Fitting a minibinder to an Smr domain

We begin with a helical minibinder of 89 residues, which lays its second and third helices against a largely loop-built surface of our target, an Smr domain-containing protein from Bacillota.

The target sequence: MSILTVNLESGMPTVDTAISRMSQAIRSAKAQRLAAVKLIHGYGSSGSGGRIKAEVHRRLSAMKNTGMVKEFVSGEDFSPFDAAARRAIGLCPELSRDRDYSRCNHGITVVVL

The starting binder: MRKRSAEEYERAMEFGARLLRRARESGRLLEEYLRIFRDALRGFREELAAARSPEEREDVFERAARLFRGFIRFAGLEVSAEELALIEV

This is the structural model for those sequences.
């Protein structure tokens, strides 16, 4: 298995708890030398879904800048038309066969390790 | 500052529809890519109609603008500076 799927919103957590889950999942996936992590975080204005997504992206941007992750792609950009998505697929070809590929699922983010 | 009117959002979506038409008429893209773009455009229009706040509308716009710019490059479409202004974030 090359891709780890992690549900960050299960149990309706706080934003801080969801981010802790993400950090743990990324560290674990790197230790196992997995190629990618697919994060399920939700979206929208009700509940914490939109805030989880926003903080996930902020943290992933920082992680990319430090080299902790190679790339990340929001689900709405996860298509052949997006340069970051094409780069992510070049690094991890299995992503082009993922069920969320080209579905504009803005409740997920793909992370390449 | 990011206070767009309903008309501005609609003009952006209409531009997306023109992009799809141009790409289809060019004959350069496989039908699968045209369907992916069409489905995405339909989704953005539905999200705009359902949006309840200016922030939600702007989020849809920003996501659509990114997809439209990517599609323009992917399909090799020529667009004017005036047209690009319709999707300037």
């Amino acid at each position: 298995m090359s891709i780890l799927t992690v549900n960050l919103e299960s149990g309706m957590p706080t934003v801080d708890t969801a981010i802790s889950r993400m950090s743990q999942a990324i560290r674990s996936a790197k230790a196992q030398r997995l190629a990618a992590v697919k994060l399920i975080h939700g979206y929208g204005s009700s509940g914490s879904g939109g805030r989880i997504k926003a903080e996930v992206h902020r943290r992933l941007s920082a992680m990319k800048n430090t080299g902790m992750v190679k790339e990340f792609v929001s689900g709405e950009d996860f298509s052949p038309f997006d340069a970051a998505a094409r780069r992510a697929i070049g690094l991890c070809p299995e992503l082009s066969r993922d069920r969320d590929y080209s579905r504009c699922n803005h409740g997920i983010t793909v992370v390449v390790l | 500052m990011r206070k767009r009117s309903a008309e501005e959002y609609e003009r952006a979506m209409e531009f997306g529809a023109r992009l799809l038409r141009r790409a289809r008429e060019s004959g350069r893209l496989l039908e699968e890519y045209l369907r992916i773009f069409r489905d995405a455009l339909r989704g953005f229009r539905e999200e705009l109609a359902a949006a309840r706040s200016p922030e939600e509308r702007e989020d849809v716009f920003e996501r659509a603008a990114r997809l439209f710019r990517g599609f323009i490059r992917f399909a090799g479409l020529e667009v004017s500076a005036e047209e690009l202004a319709l999707i300037e974030v």

The binder's Tyr33, Ile36, Phe37, Phe71 and Phe74 gather around target Phe81, with Tyr33 and Phe74 also meeting target Pro80. The binder's Arg66 forms salt bridges with target Glu76 and Asp77, while its Arg63 hydrogen bonds to target His106 and lies near the like charge of target Lys53. All structures and outcomes here are computed, and would need experiments to confirm them.

Each variant is made from the best design so far, the incumbent, and compared with it. Replacements are always in the binder.

Gly70→Ala is predicted to improve binding, and this variant becomes the incumbent. Either residue, on helix 3, only grazes target Phe81, so direct contact explains little. Alanine favors a helix more than glycine does and may steady this one. The binder also shifts: its Ile36 moves from target Phe81 and Ser102 to Pro80, its Phe44 reaches target Arg103, and its Arg63 leaves target Glu76 for Cys104.

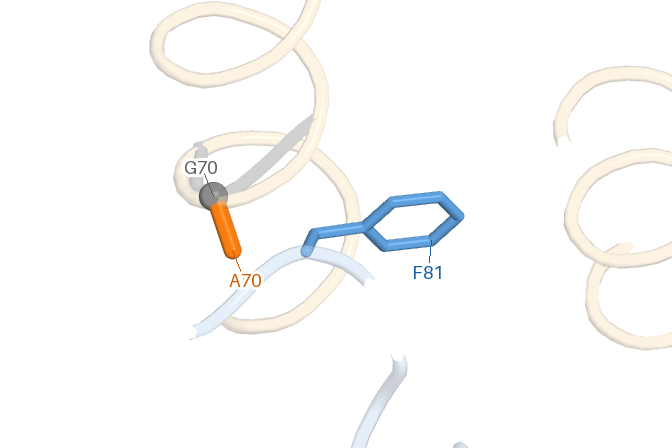
Gly70→Ala beside target Phe81, with the old binder laid onto the new pose, the old side chain gray, the new one orange and the target's residues blue. Each close-up shows one of several predicted models, with close polar atoms joined by dashes; the text counts only contacts that most of the models share.

In the prediction, Phe44→Met/Phe71→Val/Phe74→Tyr leaves the binder holding the target far less tightly. On helix 2, Phe44 rests against target Arg103, whereas methionine only brushes target Cys104. On helix 3, Val71 still meets target Phe81, and Tyr74 keeps target Phe81 and Arg86. Losing aromatic bulk may loosen the packing, but we cannot single out a replacement.

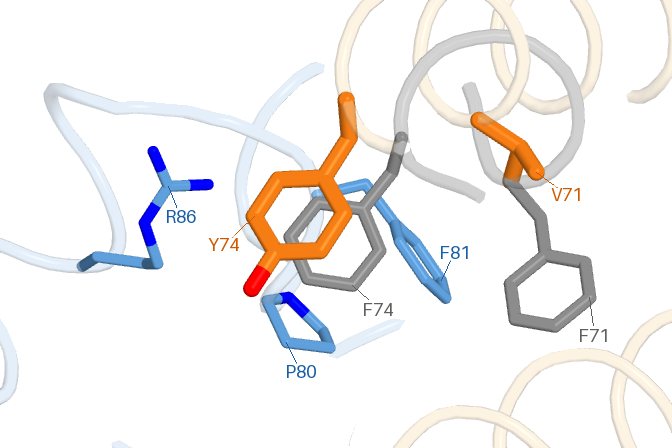
Phe71→Val/Phe74→Tyr with target Pro80, Phe81 and Arg86.

Once Tyr33→Asp is made, the binder is expected to grip more loosely than the incumbent does. This helix 2 position trades packing against target Pro80 and Phe81 for a salt bridge with target Arg86, and binder Phe44 loses target Arg103. An ion pair apparently does not repay the loss of a ring covering nonpolar surface.

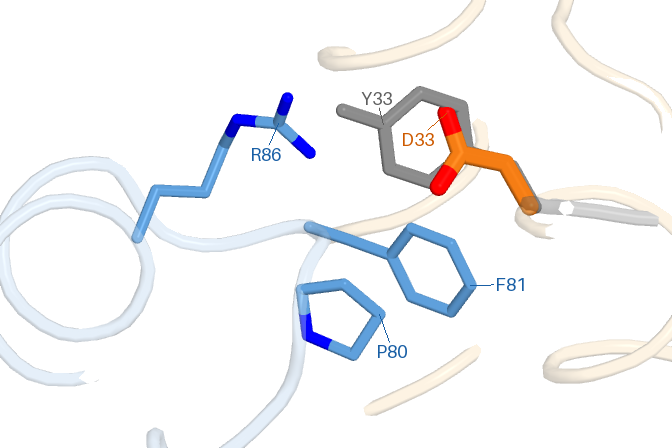
Tyr33→Asp with target Pro80, Phe81 and Arg86.

Consider Arg63→Asn/Ala70→Trp/Phe71→Leu, all on helix 3. Predicted affinity falls sharply. In the incumbent, Arg63 lies against target Arg103 and Cys104 and hydrogen bonds to the backbone of the former, while Phe71 contacts target Phe81 and Ala70 just reaches it. The variant cannot be placed reliably on the target, so we have no new contacts to interpret.

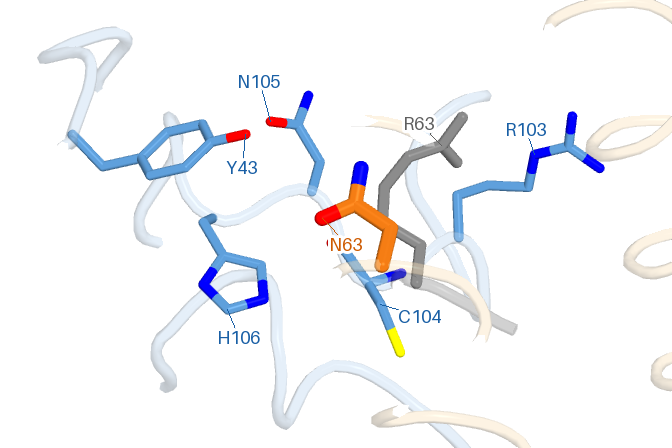
Arg63→Asn with target Tyr43, Arg103, Cys104, Asn105 and His106.

Arg63→Met, on its own, is predicted to impair binding severely. Methionine settles against target His106, giving up arginine's contacts with target Arg103 and Cys104. Its side chain cannot donate the hydrogen bond to the target backbone, which suggests that a long side chain needs a polar tip to serve well here.

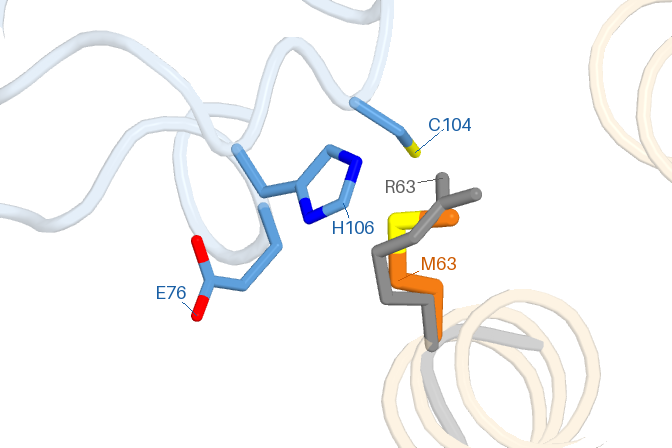
Arg63→Met with target Glu76, Cys104 and His106, the old binder laid onto the new pose.

As modelled, Leu67→Met leaves the binder less tightly attached. From helix 3, leucine touches target Phe81, Ser102 and Cys104, and methionine keeps only Cys104. The binder's Ile36 and Ala70 pick up contact with target Phe81, but the flexible, unbranched chain seems to fill this space less well.

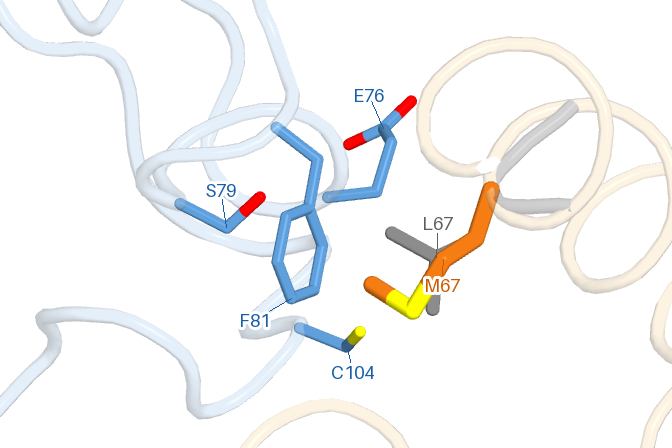
Leu67→Met with target Glu76, Ser79, Phe81 and Cys104, the old binder laid onto the new pose.

With Ile36→Phe in place, the modelled grip is much looser than the incumbent's. Isoleucine, on helix 2, contacts target Pro80, and the ring adds target Ser79, Phe81, Tyr101 and Ser102. Meanwhile binder Phe44 loses target Arg103, and binder Arg66 loses target Cys104. The ring may prop the surfaces apart; touching more residues need not mean fitting better.

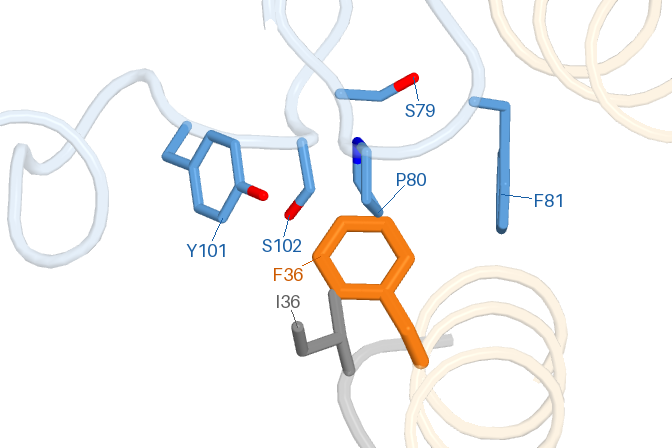
Ile36→Phe with target Ser79, Pro80, Phe81, Tyr101 and Ser102.

Take Asp39→Thr/Arg66→Lys/Ala70→Arg. Computed affinity is greatly lowered. Position 39, on helix 2, skims target Arg103 before and after. On helix 3, Arg66 has a salt bridge to target Asp77 and contacts with target Glu76 and Cys104, whereas lysine turns to target His106. Arg70 takes over the bridge, so simply keeping a positive partner for that aspartate appears insufficient, though the replacements are not separated.

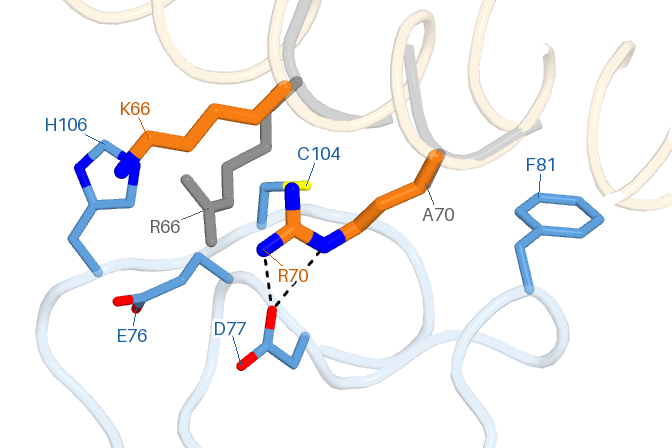
Arg66→Lys/Ala70→Arg with target Glu76, Asp77, Phe81, Cys104 and His106.

Arg66→Phe/Ala70→Val/Phe74→Ile is expected to weaken binding a great deal. The binder sits differently: Phe66 lies against target Arg103 with no salt bridge, Val70 meets target Phe81 and Ser102, and Ile74 keeps target Phe81 but loses Arg86. The missing bridge to target Asp77 is one plausible cost among several.

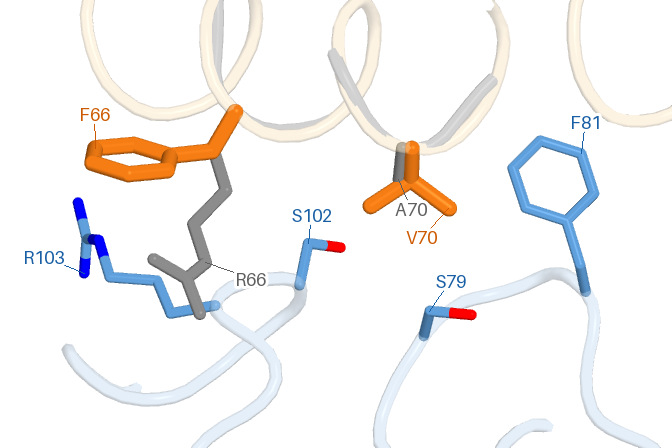
Arg66→Phe/Ala70→Val with target Ser79, Phe81, Ser102 and Arg103, the old binder laid onto the new pose.

Phe74→Met is predicted to leave the binder far less tightly bound. Phenylalanine spans target Phe81 and Arg86, while methionine reaches only Phe81, and the binder also loses contacts with target Arg103 and Cys104 elsewhere. A broad, rigid ring may support this edge of the interface better than a flexible chain.

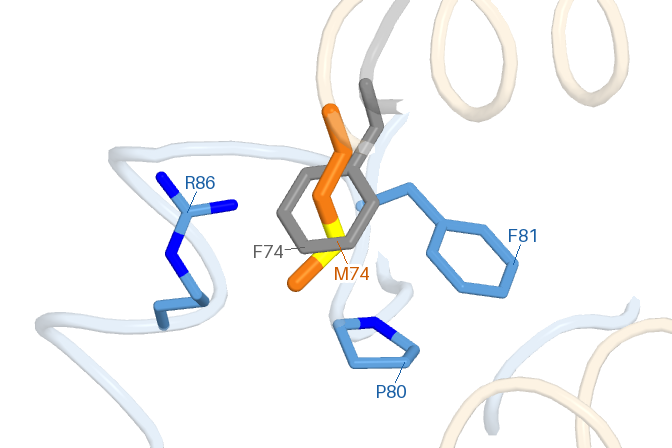
Phe74→Met with target Pro80, Phe81 and Arg86.

Once Glu47→Tyr/Arg63→Lys/Leu67→Phe is made, the binder is predicted to grip far more tightly. This variant becomes the incumbent, with Ala70 carried along. On helix 2, Glu47 hardly reaches target Arg103, but tyrosine lies against target Tyr43 and His106. Lys63 leaves arginine's partners for target Tyr43 and Glu76, despite the nearby positive charge of target Lys53. Phe67 keeps just target Phe81 from leucine's contacts.

The pose shifts too, bringing binder Ile36 onto target Phe81 and Ser102, and binder Ala40 onto target Cys104. We may infer that engaging a further aromatic patch, around target Tyr43, helps, but the credit belongs to the replacements together.

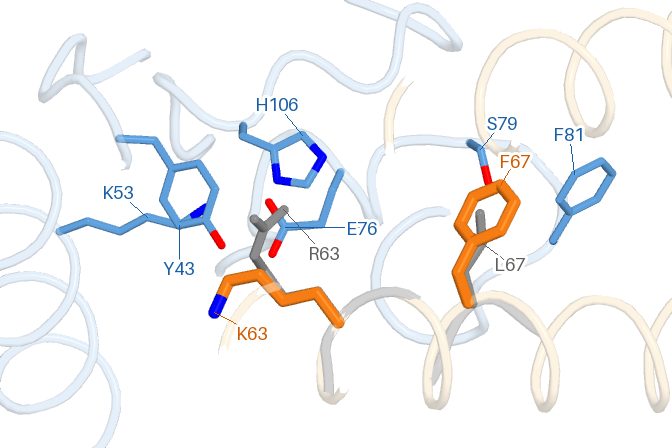
Arg63→Lys/Leu67→Phe with target Tyr43, Lys53, Glu76, Ser79, Phe81 and His106, the old binder laid onto the new pose.

Consider Glu56→Asp, on helix 3. Against the new incumbent, predicted affinity drops steeply. Glutamate touches target Ser45, while aspartate, one methylene shorter, makes no lasting contact. The binder's Ala40, Phe44 and Tyr47 also lose target Cys104, His106 and Tyr43, respectively. Since the charge is unchanged, reach is a likely explanation.

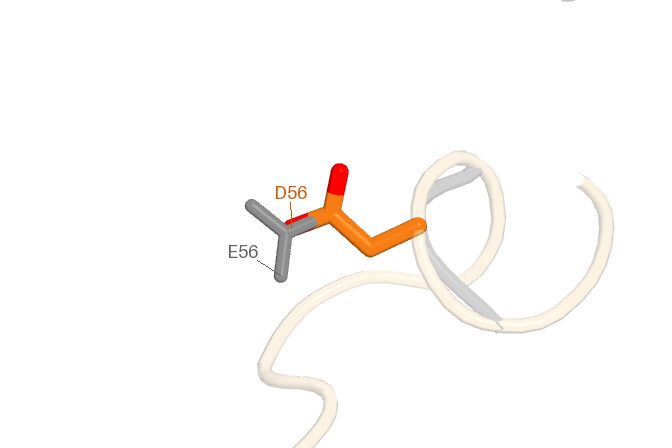
Glu56→Asp, the old binder laid onto the new pose, with no target residue near enough to draw.

Arg52→Leu is expected to impair binding greatly. From the loop between helices 2 and 3, arginine rests on target Ser45. Leucine finds no steady partner, and binder Val60 comes away from target Tyr43. A shorter, nonpolar side chain seems poorly suited to this polar rim.

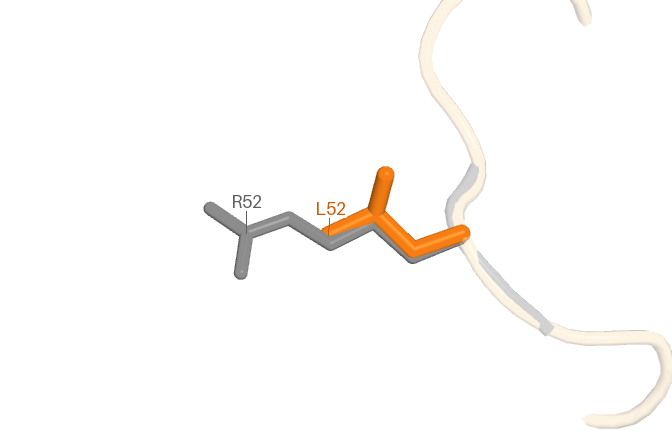
Arg52→Leu, the old binder laid onto the new pose, with no target residue near enough to draw.

Phe67→Tyr leaves the binder with a much weaker predicted hold. The ring keeps target Phe81 and adds target Ser79 and Cys104, but the binder's Ile36, Ala40 and Phe44 lose target Ser102, Cys104 and His106, respectively. The only chemical difference is a hydroxyl, which may crowd the site or be costly to bury without a hydrogen bond.

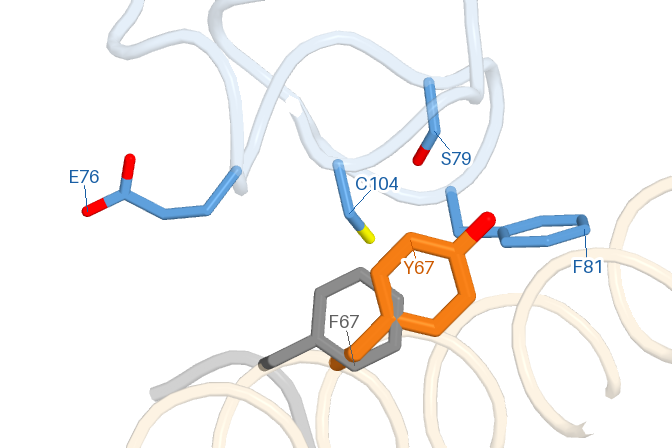
Phe67→Tyr with target Glu76, Ser79, Phe81 and Cys104.

After Tyr47→Glu/Lys63→Arg/Ile87→Val, the expected grip is far looser than the incumbent's. Glu47 loses tyrosine's contacts with target Tyr43 and His106, and Arg63 exchanges target Tyr43 and Glu76 for a hydrogen bond to His106. Position 87, on helix 4, has no stable target contact either way. Because Phe67 remains, it seems insufficient for the earlier gain, which points to Tyr47, Lys63 or both, although an indirect effect of Val87 is possible.

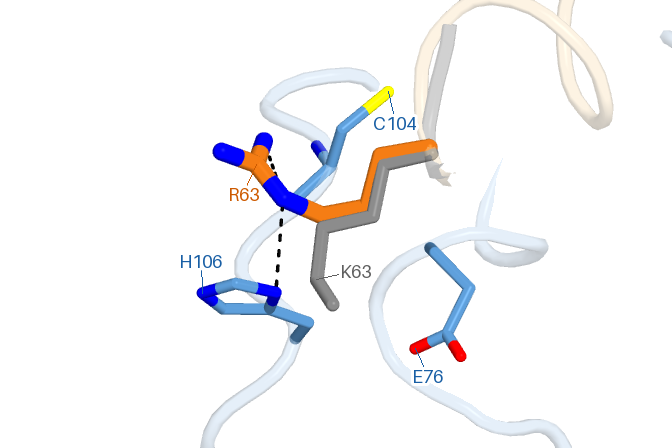
Lys63→Arg with target Glu76, Cys104 and His106, the old binder laid onto the new pose.

Take Ala40→Trp/Arg52→Gln/Arg66→His. Modelled affinity is much reduced. On helix 2, alanine fits against target Cys104, whereas tryptophan lies on target Ser102 and Arg103. Gln52 loses target Ser45, and His66 offers target Asp77 a hydrogen bond in place of a salt bridge. Contacts with target Tyr43 and His106 are lost elsewhere as well. Added bulk and lost charge could both contribute.

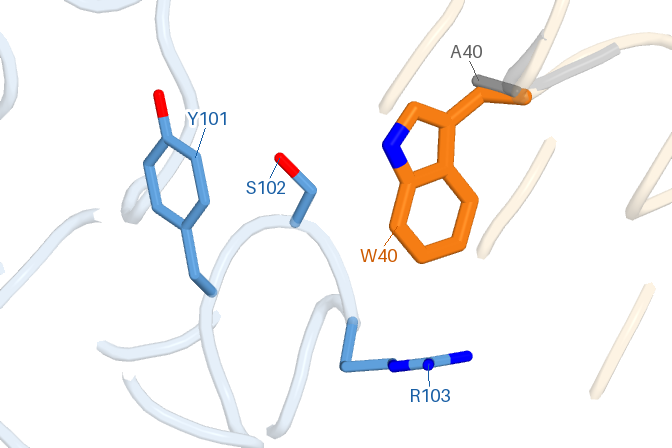
Ala40→Trp with target Tyr101, Ser102 and Arg103, the old binder laid onto the new pose.

Phe37→Ile is predicted to impair binding severely. Phenylalanine, on helix 2, belongs to the cluster around target Phe81. No dependable pose emerges with isoleucine, so contacts cannot explain the result, though the ring may be needed to complete that pocket.

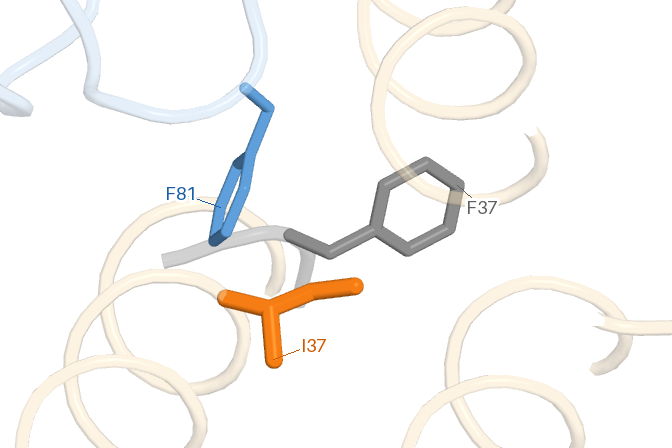
Phe37→Ile with target Phe81.

The best design overall therefore carries Glu47→Tyr/Arg63→Lys/Leu67→Phe/Gly70→Ala. It is predicted to bind far better than the starting design, and its interface is modelled with confidence.

Its sequence: MRKRSAEEYERAMEFGARLLRRARESGRLLEEYLRIFRDALRGFREYLAAARSPEEREDVFEKAARFFRAFIRFAGLEVSAEELALIEV

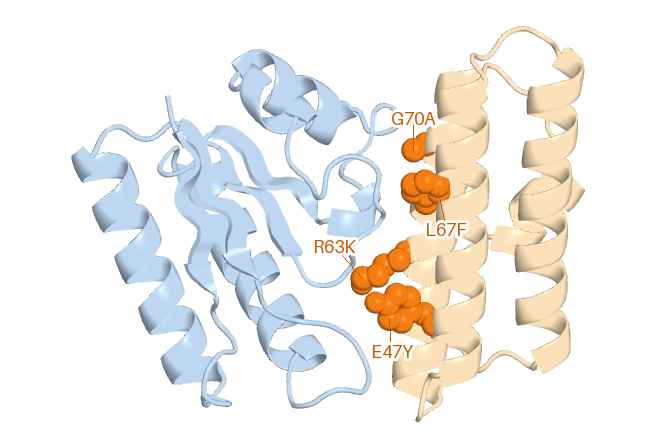
The whole final complex, with the target pale blue, the binder pale orange and the side chains that differ from the start as orange spheres.

So what does this target want from a binder? The predictions favor a snug nonpolar pocket for target Pro80 and Phe81, built from the binder's aromatic Tyr33, Phe37, Phe67, Phe71 and Phe74, a moderately sized Ile36 and a small Ala70. They also favor covering target Tyr43, Cys104 and His106, which the binder does with a small Ala40, aromatic Phe44 and Tyr47, and Val60 and Lys63, while its Asp59 hydrogen bonds to target Tyr43. At the rim they favor long, charged binder side chains: Arg66 to pair with target Asp77, and Arg52 and Glu56 to reach target Ser45.

They argue against removing the binder's rings at 33, 37 or 74, putting a ring at 36, using methionine at 63 or 67, adding a hydroxyl to the ring at 67, or shortening the side chains at 52 and 56. On this surface, a new contact is worth judging alongside whatever it displaces.